Student: The target is DNA-directed RNA polymerase subunit alpha from Paraburkholderia, possibly just one domain: MNATPVEVVADSDAVEVLGLHCRITNRLRAASIFCVGDLCRTTARDLMKLPGFGTKSLHEVEAALQRAGRSLRAEEQRS

The starting minibinder is: MSEENEKLLKKIEKVVEKVKDKKIKKKAEKAAKVFRKHIDHPVVSEILRRFDKNAIYIKEPEGLAEYIYSLYQRAKKEIEQ

Where do they meet?

Tutor: The binder's third and fourth helices face target loop residues, including Ser12, Asp13, Ala14, Phe34 and Cys35, and helical residues Glu16, Val17, Arg29 and Asp38. Nothing here is measured in a lab: structures and outcomes alike are computed. Each step mutates the running best.

Student: After Arg50→Glu + Lys53→Leu + Arg74→Glu, does predicted binding go down?

Tutor: Yes, sharply, and no reliable pose emerges. The original residues form salt bridges to the target: Arg50 to Asp13, Lys53 to Glu7 and Asp13, Arg74 to Asp38. Removing three positive charges and adding two negative ones probably suits this acidic surface badly.

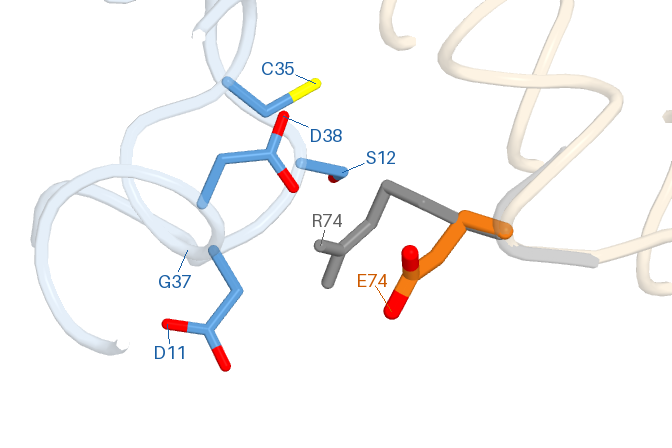
Arg74→Glu is overlaid on the earlier pose, with the old side chain gray, the new one orange, and target residues, including Cys35 and Asp38, blue. The close-ups each come from a single predicted structure, whose polar contacts are dashed; the discussion ignores those that don't recur across predictions.

Student: Does Arg50→Asn + Glu66→Ile + Ser70→Gln reduce the modelled affinity?

Tutor: Yes, greatly, leaving the placement uncertain. Neutral replacements cannot keep the salt bridges to target Asp13 and Arg29, and glutamine may crowd target Phe34, where Ser70 rests. Their effects cannot be separated.

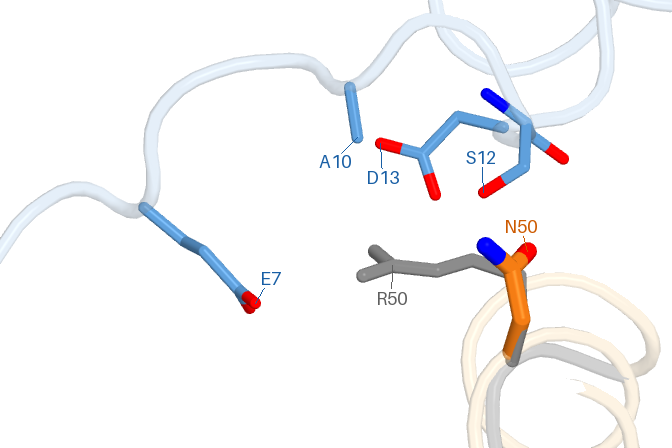
Arg50→Asn is overlaid on the earlier pose near target Ser12 and Asp13.

Student: Is Arg50→Leu + Lys53→Val + Tyr67→His expected to bind more poorly than the running best?

Tutor: Yes, far more poorly, with no dependable pose. Tyr67 hydrogen-bonds to the target's Ser12 backbone and covers Asp13, Ala14 and Cys35. Histidine may fall short, while the other mutations remove both salt bridges to Asp13.

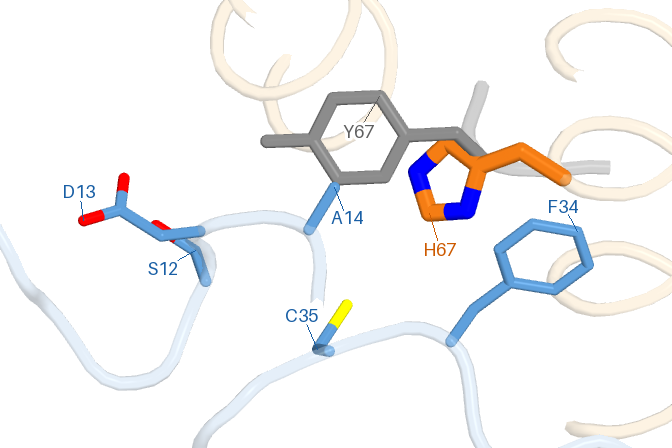
Tyr67→His is shown with target Ser12, Asp13, Ala14 and Cys35.

Student: With Arg74→Met alone, does computed binding drop?

Tutor: Yes, it drops, and the pose becomes uncertain. Arg74, on helix four, touches target Cys35 and pairs with Asp38. Methionine offers length without charge, suggesting the charge helps.

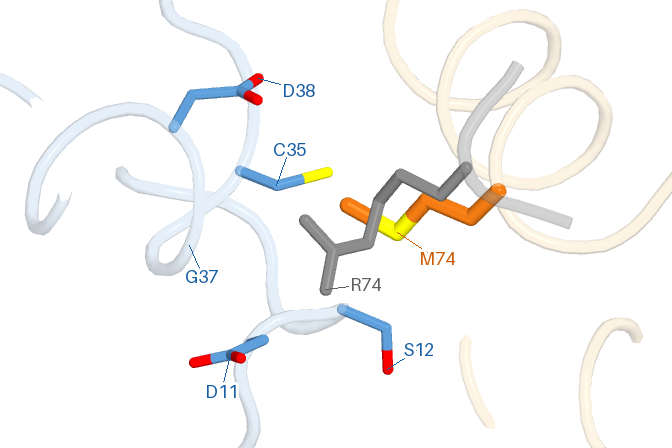
Arg74→Met is shown with target Cys35 and Asp38.

Student: Does Leu71→Val lower the predicted affinity?

Tutor: Yes, it lowers it, with no reliable placement. Leu71, also on helix four, only grazes target Ser12, so the contacts don't explain the loss.

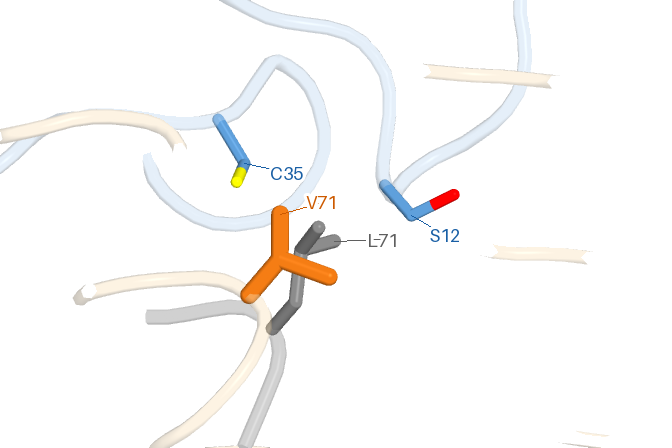
Leu71→Val appears with target Ser12 and Cys35.

Student: Is Ile58→Asp modelled as a poorer binder?

Tutor: Yes, much poorer, and its pose is unresolved. Ile58 sits in a binder loop against target Glu16. Aspartate there would probably repel that acid.

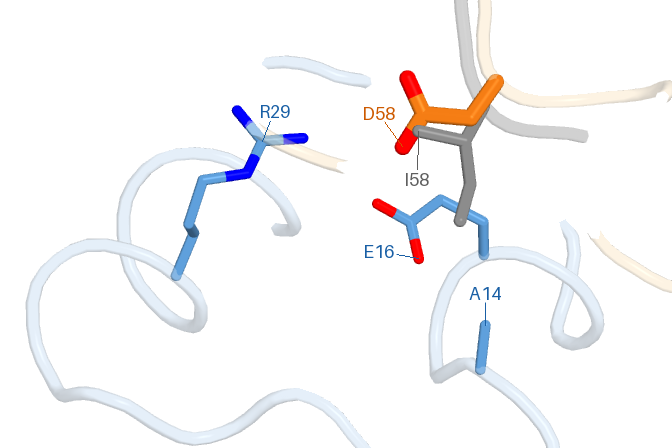
Ile58→Asp is overlaid on the earlier pose near target Glu16 and Arg29.

Student: After Glu66→Gln, does predicted binding go down?

Tutor: No, it goes up, making this the running best. This helix-four position still lies against target Arg29 and Phe34, but a hydrogen bond replaces the salt bridge to Arg29. A neutral amide may be easier to bury beside the aromatic ring.

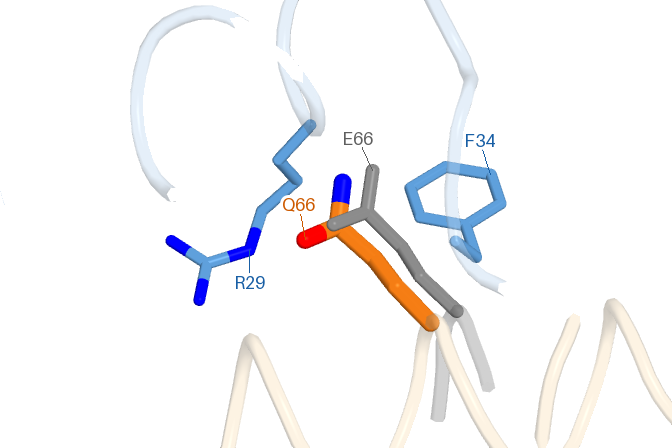
Glu66→Gln is shown with target Arg29 and Phe34.

Student: Does Tyr57→Lys reduce the expected affinity?

Tutor: Yes, it reduces it. Tyr57, on helix three, spans target Glu16 and Val17, whereas lysine touches only Glu16. An opposite charge apparently cannot make up for the lost nonpolar contact.

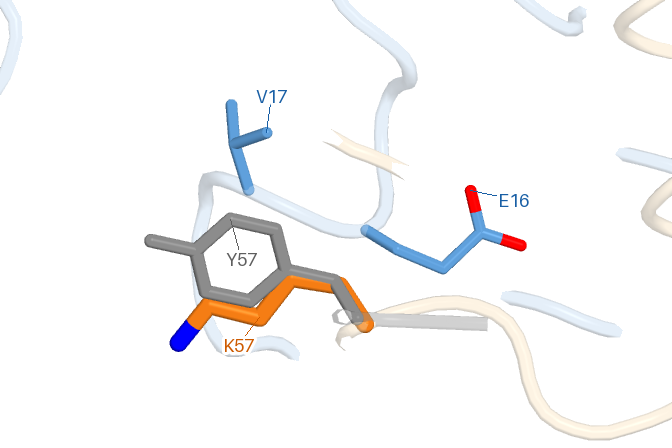
Tyr57→Lys appears with target Glu16 and Val17.

Student: Is Gln66→Tyr predicted to be a poorer binder than the running best?

Tutor: Yes, a poorer one. Tyrosine still contacts target Arg29 and Phe34 but lacks the hydrogen bond to Arg29, which suggests bulk is no substitute for that polar link.

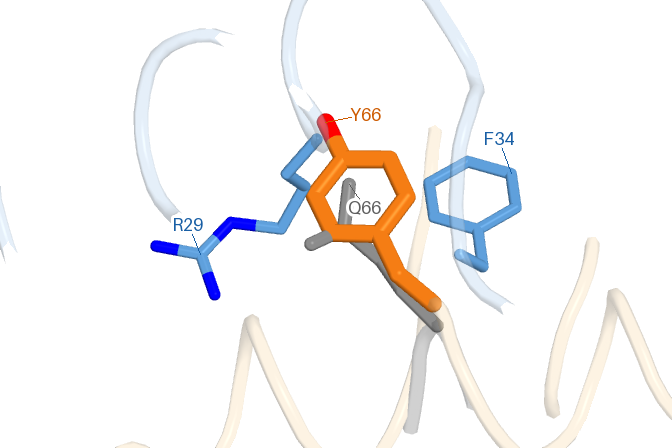
Gln66→Tyr is shown with target Arg29 and Phe34.

Student: After Ser70→Ala, does modelled binding fall?

Tutor: No, it rises, and Ala70 joins Gln66 in the running best. Serine and alanine both rest on target Phe34. Losing the hydroxyl may suit that nonpolar ring, and alanine may also steady helix four.

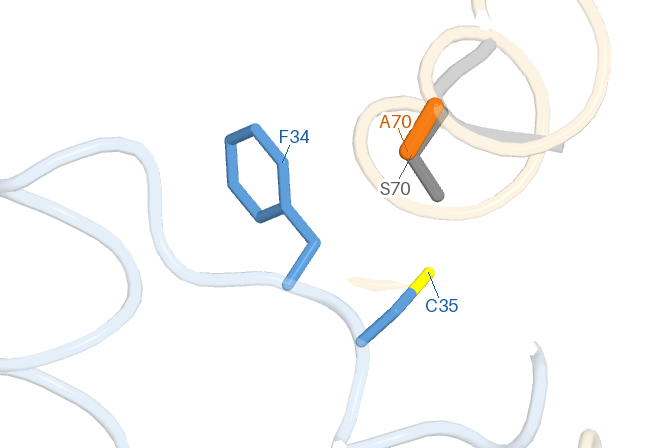
Ser70→Ala appears with target Phe34 and Cys35.

Student: Does Tyr57→Ile reduce the computed affinity?

Tutor: Yes, it does, although isoleucine still touches target Glu16 and Val17. Elsewhere, binder Arg74 gains contact with target Cys35, while binder Gln66 stops leaning on target Arg29. Replacing a flat ring with a branched chain may shift the fit.

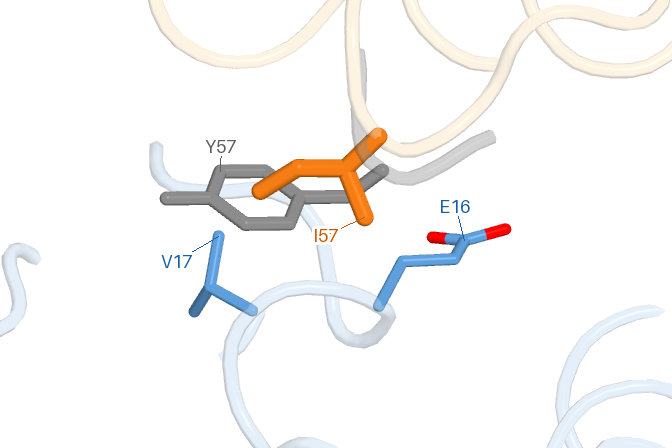
Tyr57→Ile is shown with target Glu16 and Val17.

Student: Is Met1→Ser + Arg50→Lys + Gly63→Ala expected to be a poorer binder?

Tutor: No, a far better one, and all three carry forward. Position 1 has no lasting target contact either way. Lys50 keeps arginine's hydrogen bond to target Ser12 and salt bridge to Asp13. Ala63, on helix four, settles against target Arg29, which glycine hardly reaches. That added contact may help, but no mutation is isolated here.

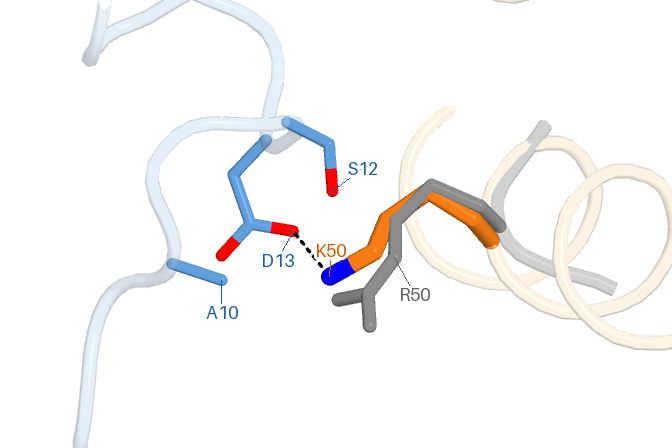
Arg50→Lys appears with target Ala10, Ser12 and Asp13.

Student: After Lys50→Asp, does predicted binding go down?

Tutor: Yes, it goes down. Aspartate still hydrogen-bonds to target Ser12 but loses the close packing and the salt bridge to Asp13, so positive charge and reach probably matter. Binder Tyr67 also loses a hydrogen bond that the running best makes to the target's Ala14 backbone.

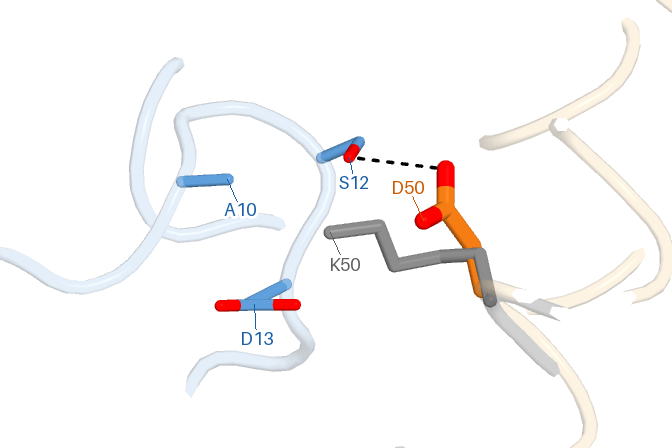
Lys50→Asp is shown with target Ser12 and Asp13.

Student: Does Tyr57→Gln weaken the modelled affinity?

Tutor: Yes, severely, with no trustworthy pose. Given the lysine and isoleucine results too, tyrosine's broad ring seems the best cover tried for target Glu16 and Val17.

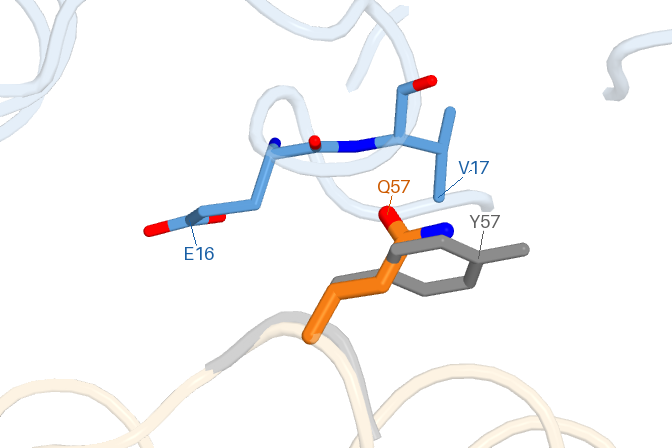
Tyr57→Gln is overlaid on the earlier pose near target Glu16 and Val17.

Student: Is Asn54→Tyr computed to bind more poorly than the running best?

Tutor: Yes, far more poorly. Asn54, on helix three, hydrogen-bonds to target Asp13 and the Ala14 backbone. Tyrosine keeps only the first bond and reaches target Val17, while binder Tyr57 loses both Glu16 and Val17. The larger ring probably displaces its neighbor. New contacts from binder Leu71 to target Ser12 and binder Arg74 to target Asp11 don't compensate.

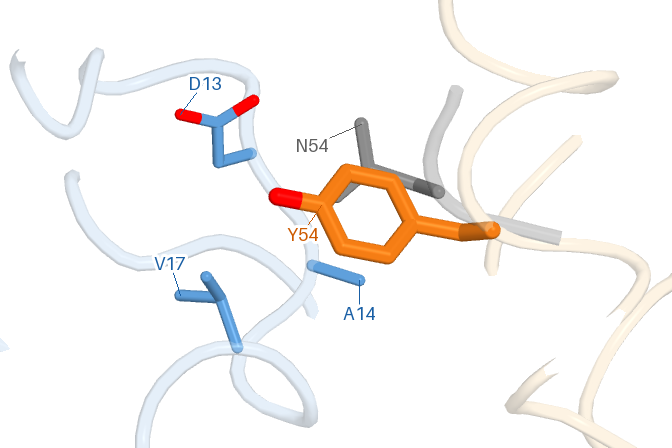
Asn54→Tyr appears with target Asp13, Ala14 and Val17.

Student: After Lys50→Glu + Tyr67→Met + Ala70→Glu, does expected binding decline?

Tutor: Yes, steeply, and the binder cannot be reliably placed. Acids would face target Asp13 and Phe34, and methionine cannot reproduce tyrosine's hydrogen bonds to the target backbone. Any of these could contribute.

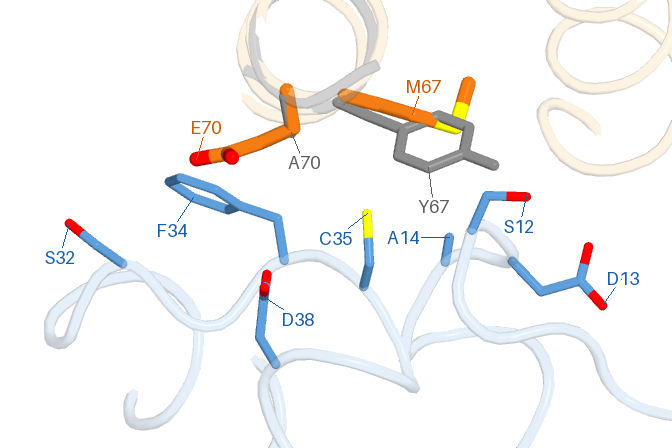
Tyr67→Met + Ala70→Glu is overlaid on the earlier pose near target Ser12, Ala14 and Phe34.

Student: Does Ala63→Glu reduce the predicted affinity?

Tutor: Yes, it reduces it. Glutamate keeps the contact with target Arg29 but forms no salt bridge, and it approaches target Glu16, which likely repels it.

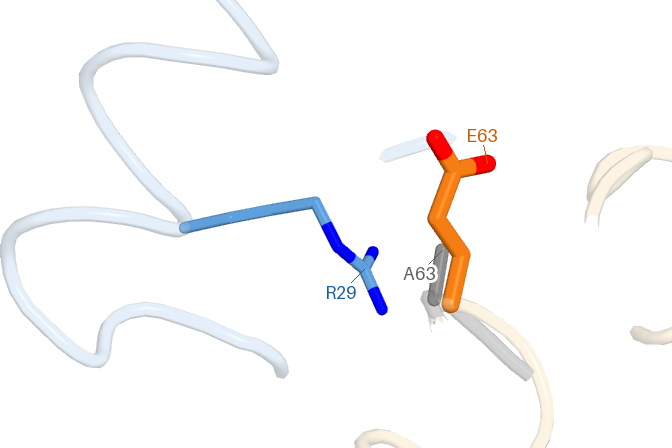
Ala63→Glu is shown with target Arg29.

Student: Is Lys50→Gln + Asn54→His + Ala70→Met modelled as a poorer binder?

Tutor: Yes, much poorer, without a dependable pose. Glutamine lacks the charge to pair with target Asp13, histidine may disturb the bonds to Asp13 and Ala14, and methionine may crowd Phe34. Each one's share is unknown.

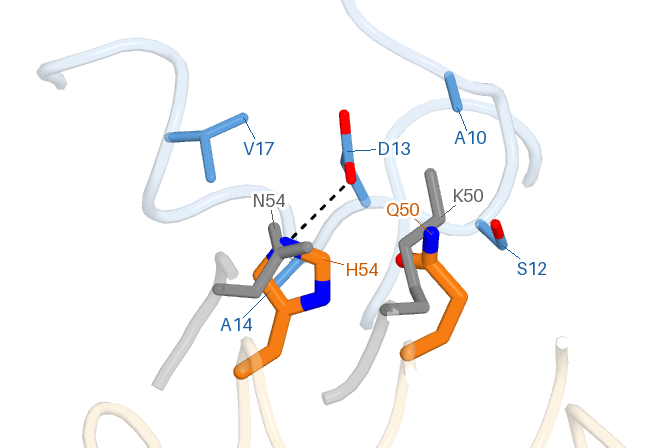
Lys50→Gln + Asn54→His appears with target Ser12, Asp13 and Ala14.

Student: Which design is best overall?

Tutor: The one carrying Met1→Ser + Arg50→Lys + Gly63→Ala + Glu66→Gln + Ser70→Ala, which has a confidently modelled interface and is predicted to bind far better than the start: SSEENEKLLKKIEKVVEKVKDKKIKKKAEKAAKVFRKHIDHPVVSEILRKFDKNAIYIKEPEALAQYIYALYQRAKKEIEQ

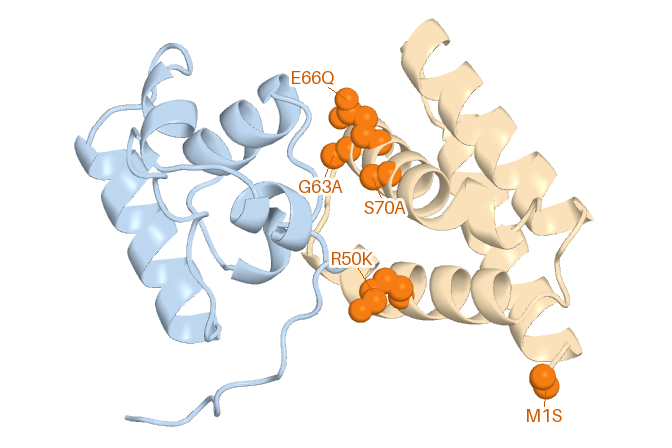
The whole final complex shows the target in pale blue and the binder in pale orange, with side chains that differ from the start as orange spheres.

Student: What does this target want from a binder?

Tutor: At the target's Ser12–Ala14 loop, the predictions favor a positive side chain at binder position 50 for Asp13, with Asn54 and Tyr67 hydrogen-bonding to the backbone. At target Glu16, they favor nonpolar Ile58 and aromatic Tyr57, which also covers Val17. Around target Arg29 and Phe34, they favor small Ala63 and Ala70 with neutral Gln66, although its hydrogen bond is absent from the final model. Binder Leu71 and Arg74 seem worth keeping, though Arg74 ends up against target Asp11 and Ser12, near the like-charged Arg41.

The predictions disfavor acids at binder positions 50, 58 and 63, tyrosine's bulk at 54 or 66, and losing the ring at 57. The case against replacing Tyr67 or enlarging position 70 is less certain, resting only on combined mutations.